# Tuning a minibinder against a Photorhabdus deaminase

A leucine on a surface loop anchors one side of this site on the cytosine/adenosine deaminase from Photorhabdus temperata. The first two helices of a 63-residue minibinder close around it and extend over the neighboring strands and helix.

Target sequence: MKNPKHPFGAVIVNRNNGEILSRGVNTGRNNPILHGEIQAINHYITQYGNQGWENVALYTTGEPCSMCMSALVWIGIREVIWATSISVIRNSGIRQIDISAHEIAERASSFYNPITLVGGILANETDKLFLERKRGN

Starting binder: MDLYLELMLRYYRRALRSGLSEEEAREAVSEAFESARRYPDEGEDGILEAFAREFERVLRRFR

A model of the two together, with the target as the first chain:
Amino acid sequence: MKNPKHPFGAVIVNRNNGEILSRGVNTGRNNPILHGEIQAINHYITQYGNQGWENVALYTTGEPCSMCMSALVWIGIREVIWATSISVIRNSGIRQIDISAHEIAERASSFYNPITLVGGILANETDKLFLERKRGN
Amino acid sequence: MDLYLELMLRYYRRALRSGLSEEEAREAVSEAFESARRYPDEGEDGILEAFAREFERVLRRFR
Repeated sequence: MKNPKHPFGAVIVNRNNGEILSRGVNTGRNNPILHGEIQAINHYITQYGNQGWENVALYTTGEPCSMCMSALVWIGIREVIWATSISVIRNSGIRQIDISAHEIAERASSFYNPITLVGGILANETDKLFLERKRGN
Repeated sequence: MDLYLELMLRYYRRALRSGLSEEEAREAVSEAFESARRYPDEGEDGILEAFAREFERVLRRFR
């Protein structure tokens, strides 16, 4: 029986055509700061350099934590879309710093004004993936 | 997990390009998936086909 792996995943895509430009999955056991979002950013920069952020979007299964959202703020990505909220991730048994991606963006609003910062896309399904992970023995 | 990212990428973007607001697009994708889930469990390929069909139906209601 396959166990669900980490349900976190992120992709950076071309905003215009949806082409996936980089991927990241959470490898926190090996490096606790390499969340899916951070890996996607790192892979993007390796391939394309620190440029073009206005032309891309990040899609991710879990609301970016304060570390990841701050990283997204610093690179200036203008579109971030997620499914499951931090609140649900916390309730599934995964430690989370209890501050929303929106609050992080708001606190950076003097220089960061994203076009899209939305969550809840397919959350009724992805929430189950986080909760199913919790049901391990 | 690629299934959910694929659905978000493909259909959320399509809803926005069809003129729906961000809120309407989120609701359309969620409703289509909920409707598709009521069909027989045929794995990922089956759910993708059902979703495509249900998404078209839902999208028409926002027009």

Every structure and binding effect here comes from computation, so each is a plausible guess that has not been measured. Each step makes substitutions in the current lead, the best design so far, and is compared with it.

## Step 1: Ser30→Asn

Ser30→Asn is predicted to bind far better. The serine, on binder helix 2, only grazes target Leu122 and Asn124, whereas asparagine hydrogen-bonds to the backbone of target Gly120 and Leu122. Its longer amide side chain probably suits a loop with backbone groups available for pairing. Asn30 joins the current lead.

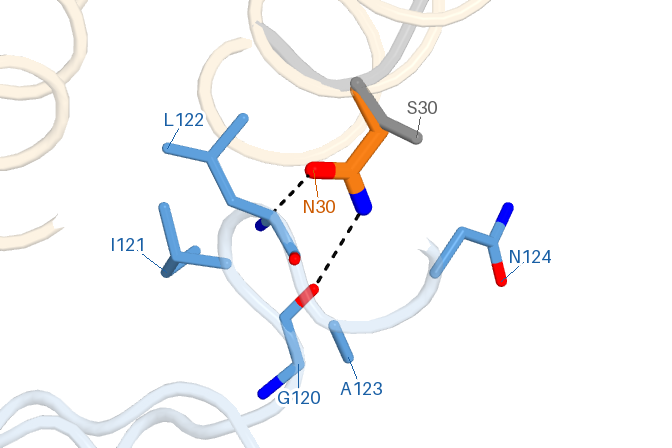
Ser30→Asn beside target Gly120 to Asn124, with the old side chain gray, the new one orange and target residues blue. These views use one predicted model apiece and draw its polar contacts as dashes; only those that persist from model to model count as bonds in the text.

## Step 2: Arg13→Trp

Arg13→Trp is expected to reduce affinity. From helix 1, arginine hydrogen-bonds to the backbone of target Arg15 and Asn16 and lies against Asn17, Gly18 and Tyr59. Tryptophan reaches only Arg15, and binder Leu5 and Met8 also lose some packing. The rigid ring seems less able to follow this polar loop, and Arg13 stays.

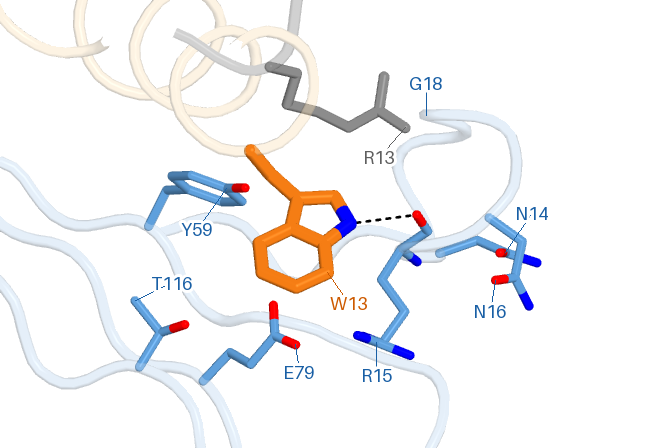
Arg13→Trp near target Arg15, Asn16, Gly18 and Tyr59.

## Step 3: Arg26→Asn

With Arg26→Asn, the design ranks worse. Arginine on helix 2 rests against target Gly120 and Ile121. Asparagine keeps Ile121 and bonds to the Gly119 backbone, but gives up Gly120. The longer side chain may cover the loop better, and it is retained.

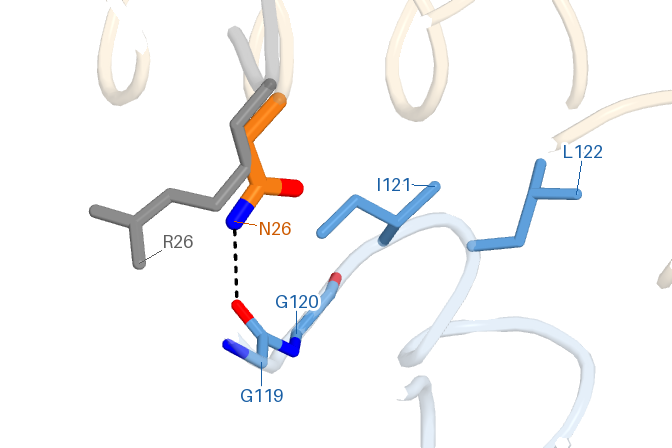
Arg26→Asn alongside target Gly119 to Leu122.

## Step 4: Met8→Trp and Glu34→Gln

Together, Met8→Trp and Glu34→Gln are predicted to bind far worse, with no reliable placement on the target. In the current lead, Met8 on helix 1 nestles among target Tyr59, Ile81, Trp82 and Ile121, while Glu34 on helix 2 hydrogen-bonds to target Asn124. Tryptophan may be too bulky, but the two effects cannot be separated. Both are discarded.

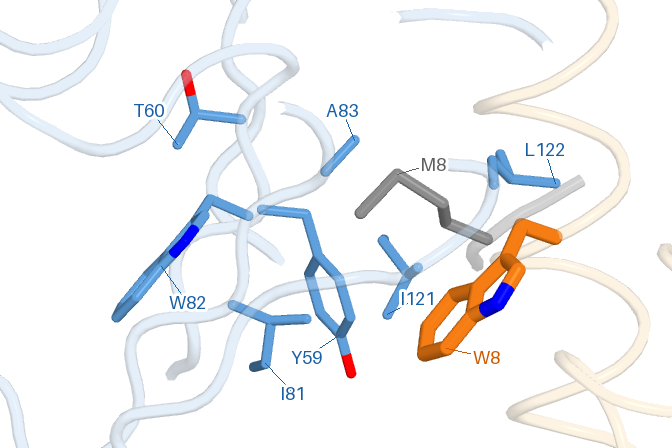
Met8→Trp among target Tyr59, Ile81, Trp82 and Ile121.

## Step 5: Arg26→Leu and Glu34→Met

Arg26→Leu with Glu34→Met is expected to give a much weaker binder, and its position on the target is again uncertain. Both replace charged side chains facing the target's Gly120 to Asn124 stretch with ones unable to form strong hydrogen bonds. Either could be responsible, and neither is kept.

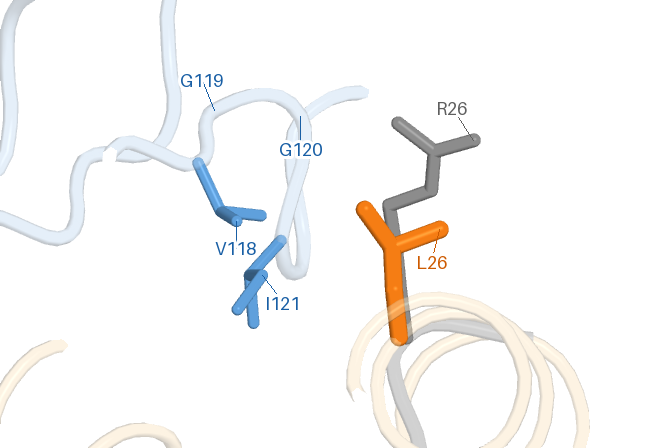
Arg26→Leu next to target Val118 to Ile121.

## Step 6: Glu22→Asp

Glu22→Asp is expected to enhance affinity. Glutamate on helix 2 hydrogen-bonds to target Thr116 and touches Val118, while the shorter aspartate keeps only Val118. Meanwhile, target Tyr59 gains contact with binder Tyr12 and loses it with binder Arg13. These shifts offer no clear explanation for the gain. Asp22 is carried forward.

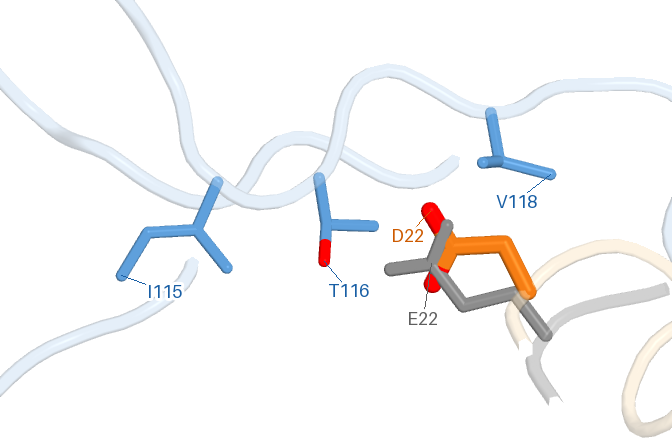
Glu22→Asp near target Thr116 and Val118.

## Step 7: Tyr4→Val

Tyr4→Val ranks far worse. The tyrosine on helix 1 spans Glu125, Thr126 and Leu129 of a target helix, whereas valine meets just Thr126 and the nearby Leu122. Binder Leu5 also loses target Gly9, and binder Arg26 loses a hydrogen bond to Gly119. A broad ring probably seats the binder better, so Tyr4 remains.

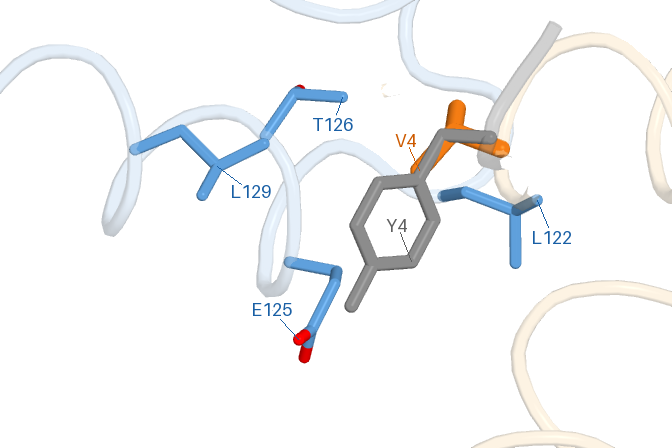
Tyr4→Val against target Leu122, Glu125, Thr126 and Leu129.

## Step 8: Met1→Val

The Met1→Val variant is predicted to bind worse. At the binder's N-terminus, methionine touches target Pro7, Thr61, Thr126, Leu129 and Phe130. The shorter, branched valine retains only Pro7 and Thr61, and is not adopted.

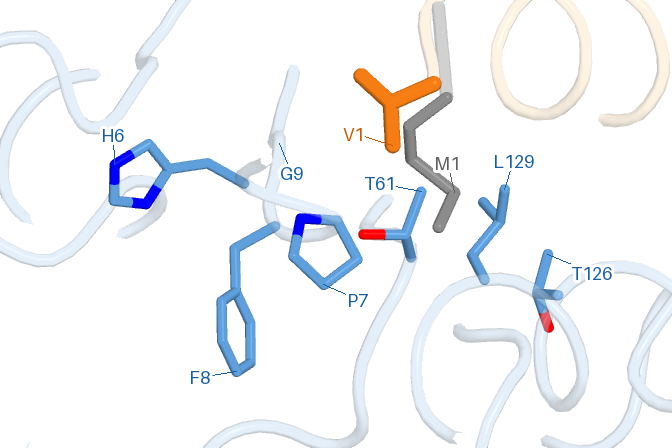
Met1→Val near target Pro7, Thr61, Thr126 and Leu129.

## Step 9: Met1→Ser

Met1→Ser leaves predicted binding about the same. Serine makes no lasting contact with the target, so methionine's packing appears dispensable. Lost contacts alone therefore cannot explain the valine result. The current lead keeps Met1.

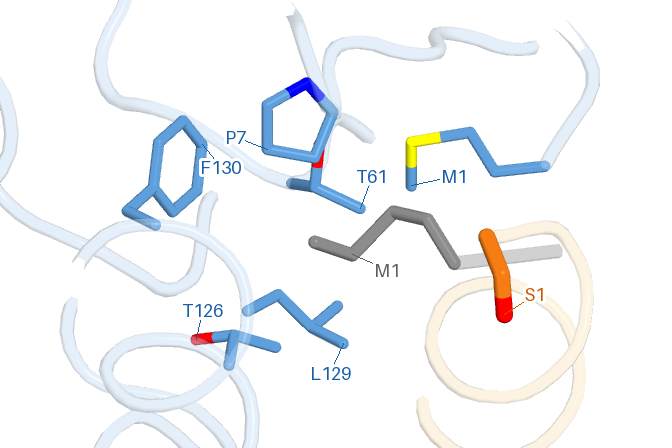
Binder Met1→Ser with target Pro7, Thr61, Thr126, Leu129 and Phe130.

## Step 10: Glu34→Tyr

Glu34→Tyr is expected to reduce affinity sharply. Glutamate hydrogen-bonds to target Asn124, although it sits near the like charge of target Glu125. Tyrosine makes no persistent contact, and binder Leu5 loses target Gly9. The link to Asn124 may be worth more than the repulsion costs, and Glu34 stays.

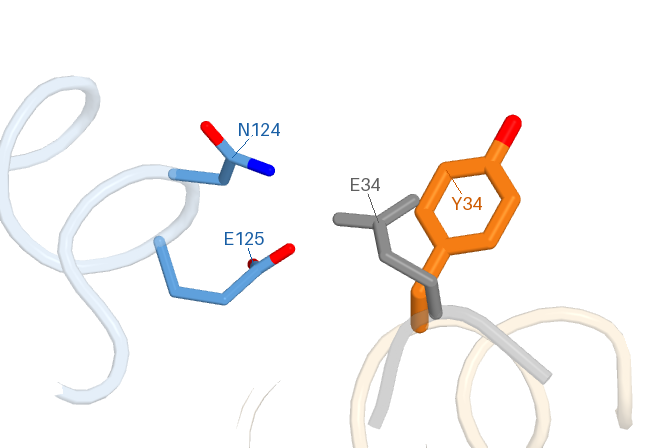
Glu34→Tyr beside target Asn124 and Glu125.

## Step 11: Arg13→Leu and Glu42→Gly

The pair Arg13→Leu and Glu42→Gly ranks far worse. Leucine merely touches target Arg15, giving up arginine's hydrogen bonds to the loop backbone. Binder position 42 lies in a loop and has no regular target contact with either residue. The lost bonds echo step 2, but glycine's flexibility could also contribute. Both are dropped.

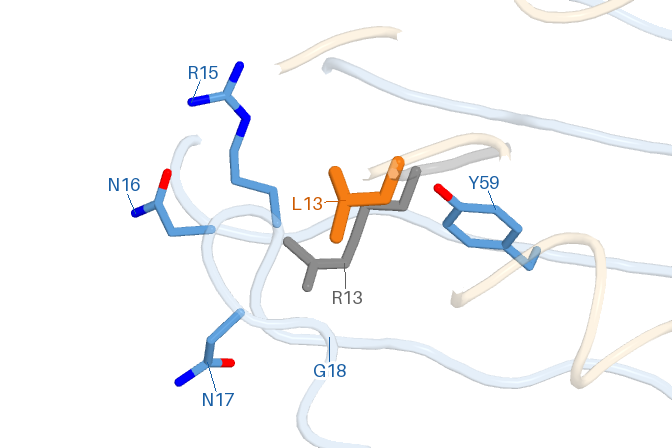
Arg13→Leu near target Arg15 to Gly18 and Tyr59.

## Step 12: Glu34→Leu

Glu34→Leu is predicted to bind much worse. Like tyrosine, leucine gives up the hydrogen bond to target Asn124 and finds no replacement contact. This strengthens the inference that the position needs a polar partner for Asn124. The current lead is unchanged.

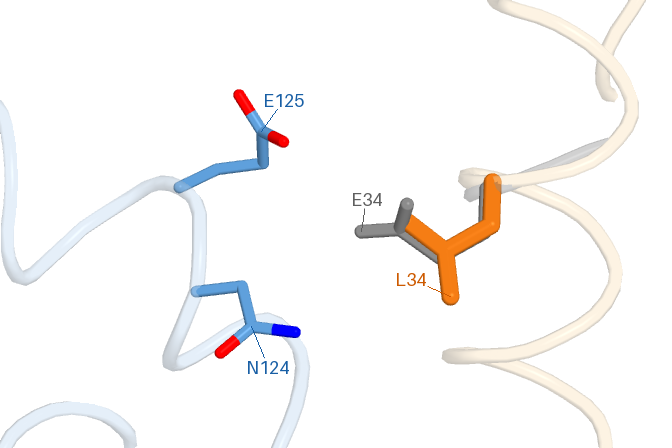
Glu34→Leu with target Asn124 and Glu125.

## Step 13: Leu7→Pro

Leu7→Pro is expected to be a far weaker binder, and no dependable bound arrangement emerges. Leucine packs against target Leu122 from within helix 1. Proline lacks a backbone NH and probably distorts that helix, so the result says little about the contact itself. Leu7 is kept.

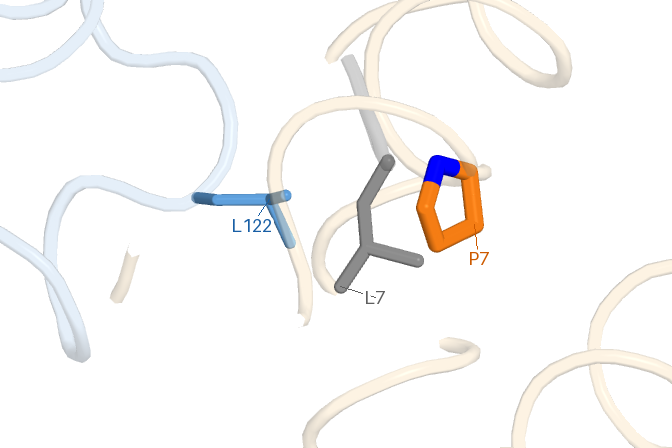
Leu7→Pro near target Leu122, with the variant laid onto the earlier design's pose.

## Step 14: Leu16→Val and Val29→Ile

Combined, Leu16→Val and Val29→Ile are predicted to bind better. Position 16 on helix 1 has no stable target contact before or after, while both residues at 29, on helix 2, touch target Leu122. Binder Asp2 gains a salt bridge to target Arg23, Leu5 reaches target Ala10 and Met8 reaches target Thr60, although Arg26 loses target Ile121. The helices may settle more snugly, but neither substitution can be credited alone. Both enter the current lead.

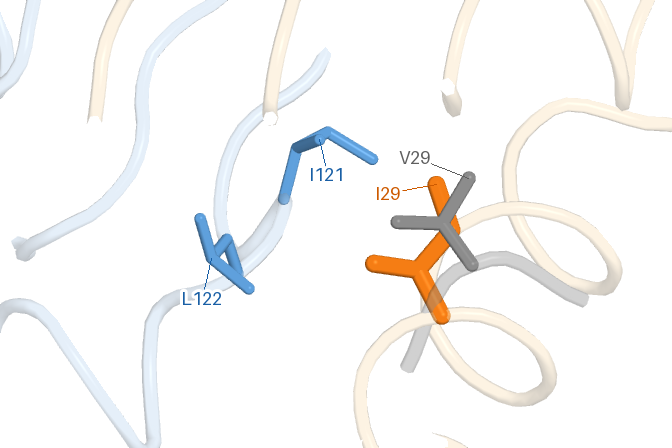
Val29→Ile beside target Ile121 and Leu122.

## Step 15: Phe51→Met

Phe51→Met ranks better. Neither residue at this helix 3 position holds a contact with the target. Binder Tyr4, however, gains packing against target Leu122 and a hydrogen bond to Glu125, while binder Met8 loses target Tyr59. The effect is presumably indirect, perhaps through repacking of the binder's core. Met51 is carried forward.

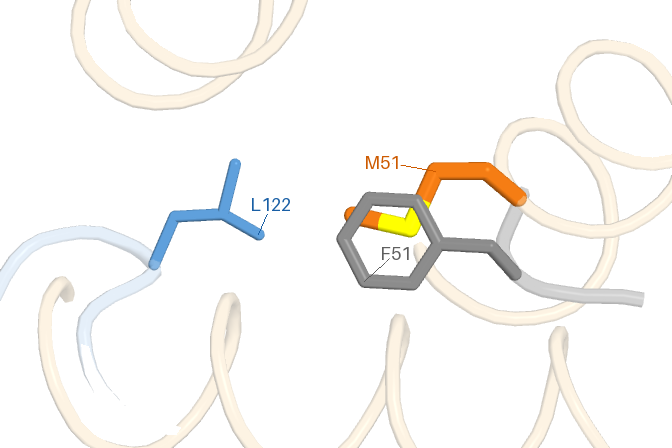
Phe51→Met, shown with target Leu122.

## Step 16: Leu9→Val

Leu9→Val is expected to bind about as well as the current lead. On helix 1, valine keeps leucine's contacts with target Val13 and Tyr59 but loses Ile20. Binder Leu5 picks up target Val11, which may compensate. Leu9 stays.

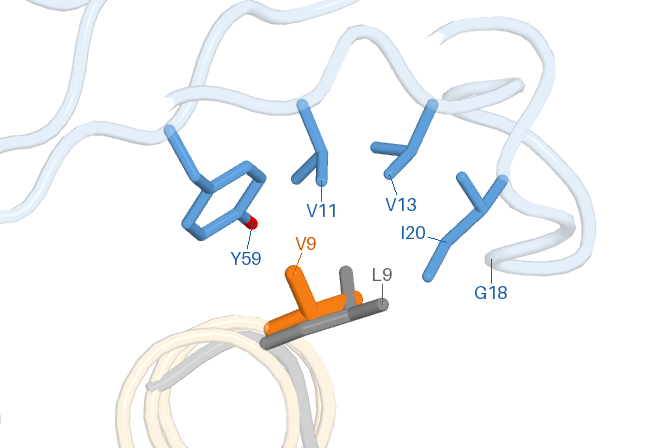
Leu9→Val among target Val11, Val13, Ile20 and Tyr59.

## The final design

The best design is the one from step 15, carrying Leu16→Val, Glu22→Asp, Val29→Ile, Ser30→Asn and Phe51→Met. It is predicted to bind far better than the start, with a confidently modelled interface.

Final binder: MDLYLELMLRYYRRAVRSGLSDEEAREAINEAFESARRYPDEGEDGILEAMAREFERVLRRFR

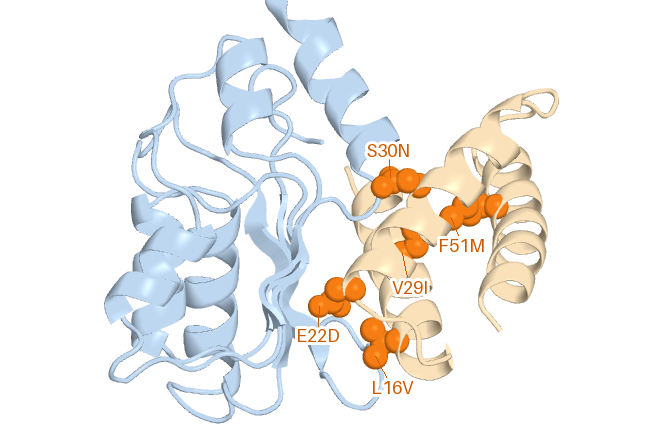
The final complex, with the target pale blue, the binder pale orange and side chains that differ from the start as orange spheres.

## What this target wants

The predictions favor a hydrophobic center edged with hydrogen bonds to the target's loops. Binder Leu5, Met8, Leu9 and Tyr12 cover the strands around target Tyr59 and Ile81, while binder Leu7, Ile29 and Phe33 surround target Leu122. Binder position 4 prefers tyrosine's broad ring against the target helix.

At the edges, the clearest gain comes from binder Asn30, which ends up bonding to the backbone of target Gly120, Leu122, Ala123 and Asn124. Long arginines are favored at binder positions 13 and 26, and aspartate at 22. Glutamate is favored at 34, although in the final model it touches target Asn124 without the earlier hydrogen bond.

The predictions argue against proline within helix 1, valine at binder positions 1 or 4, tryptophan at 13, and leucine or tyrosine at 34. They tolerate serine at 1 and valine at 9, and suggest that residues away from the interface, such as Met51, can improve how the binder sits.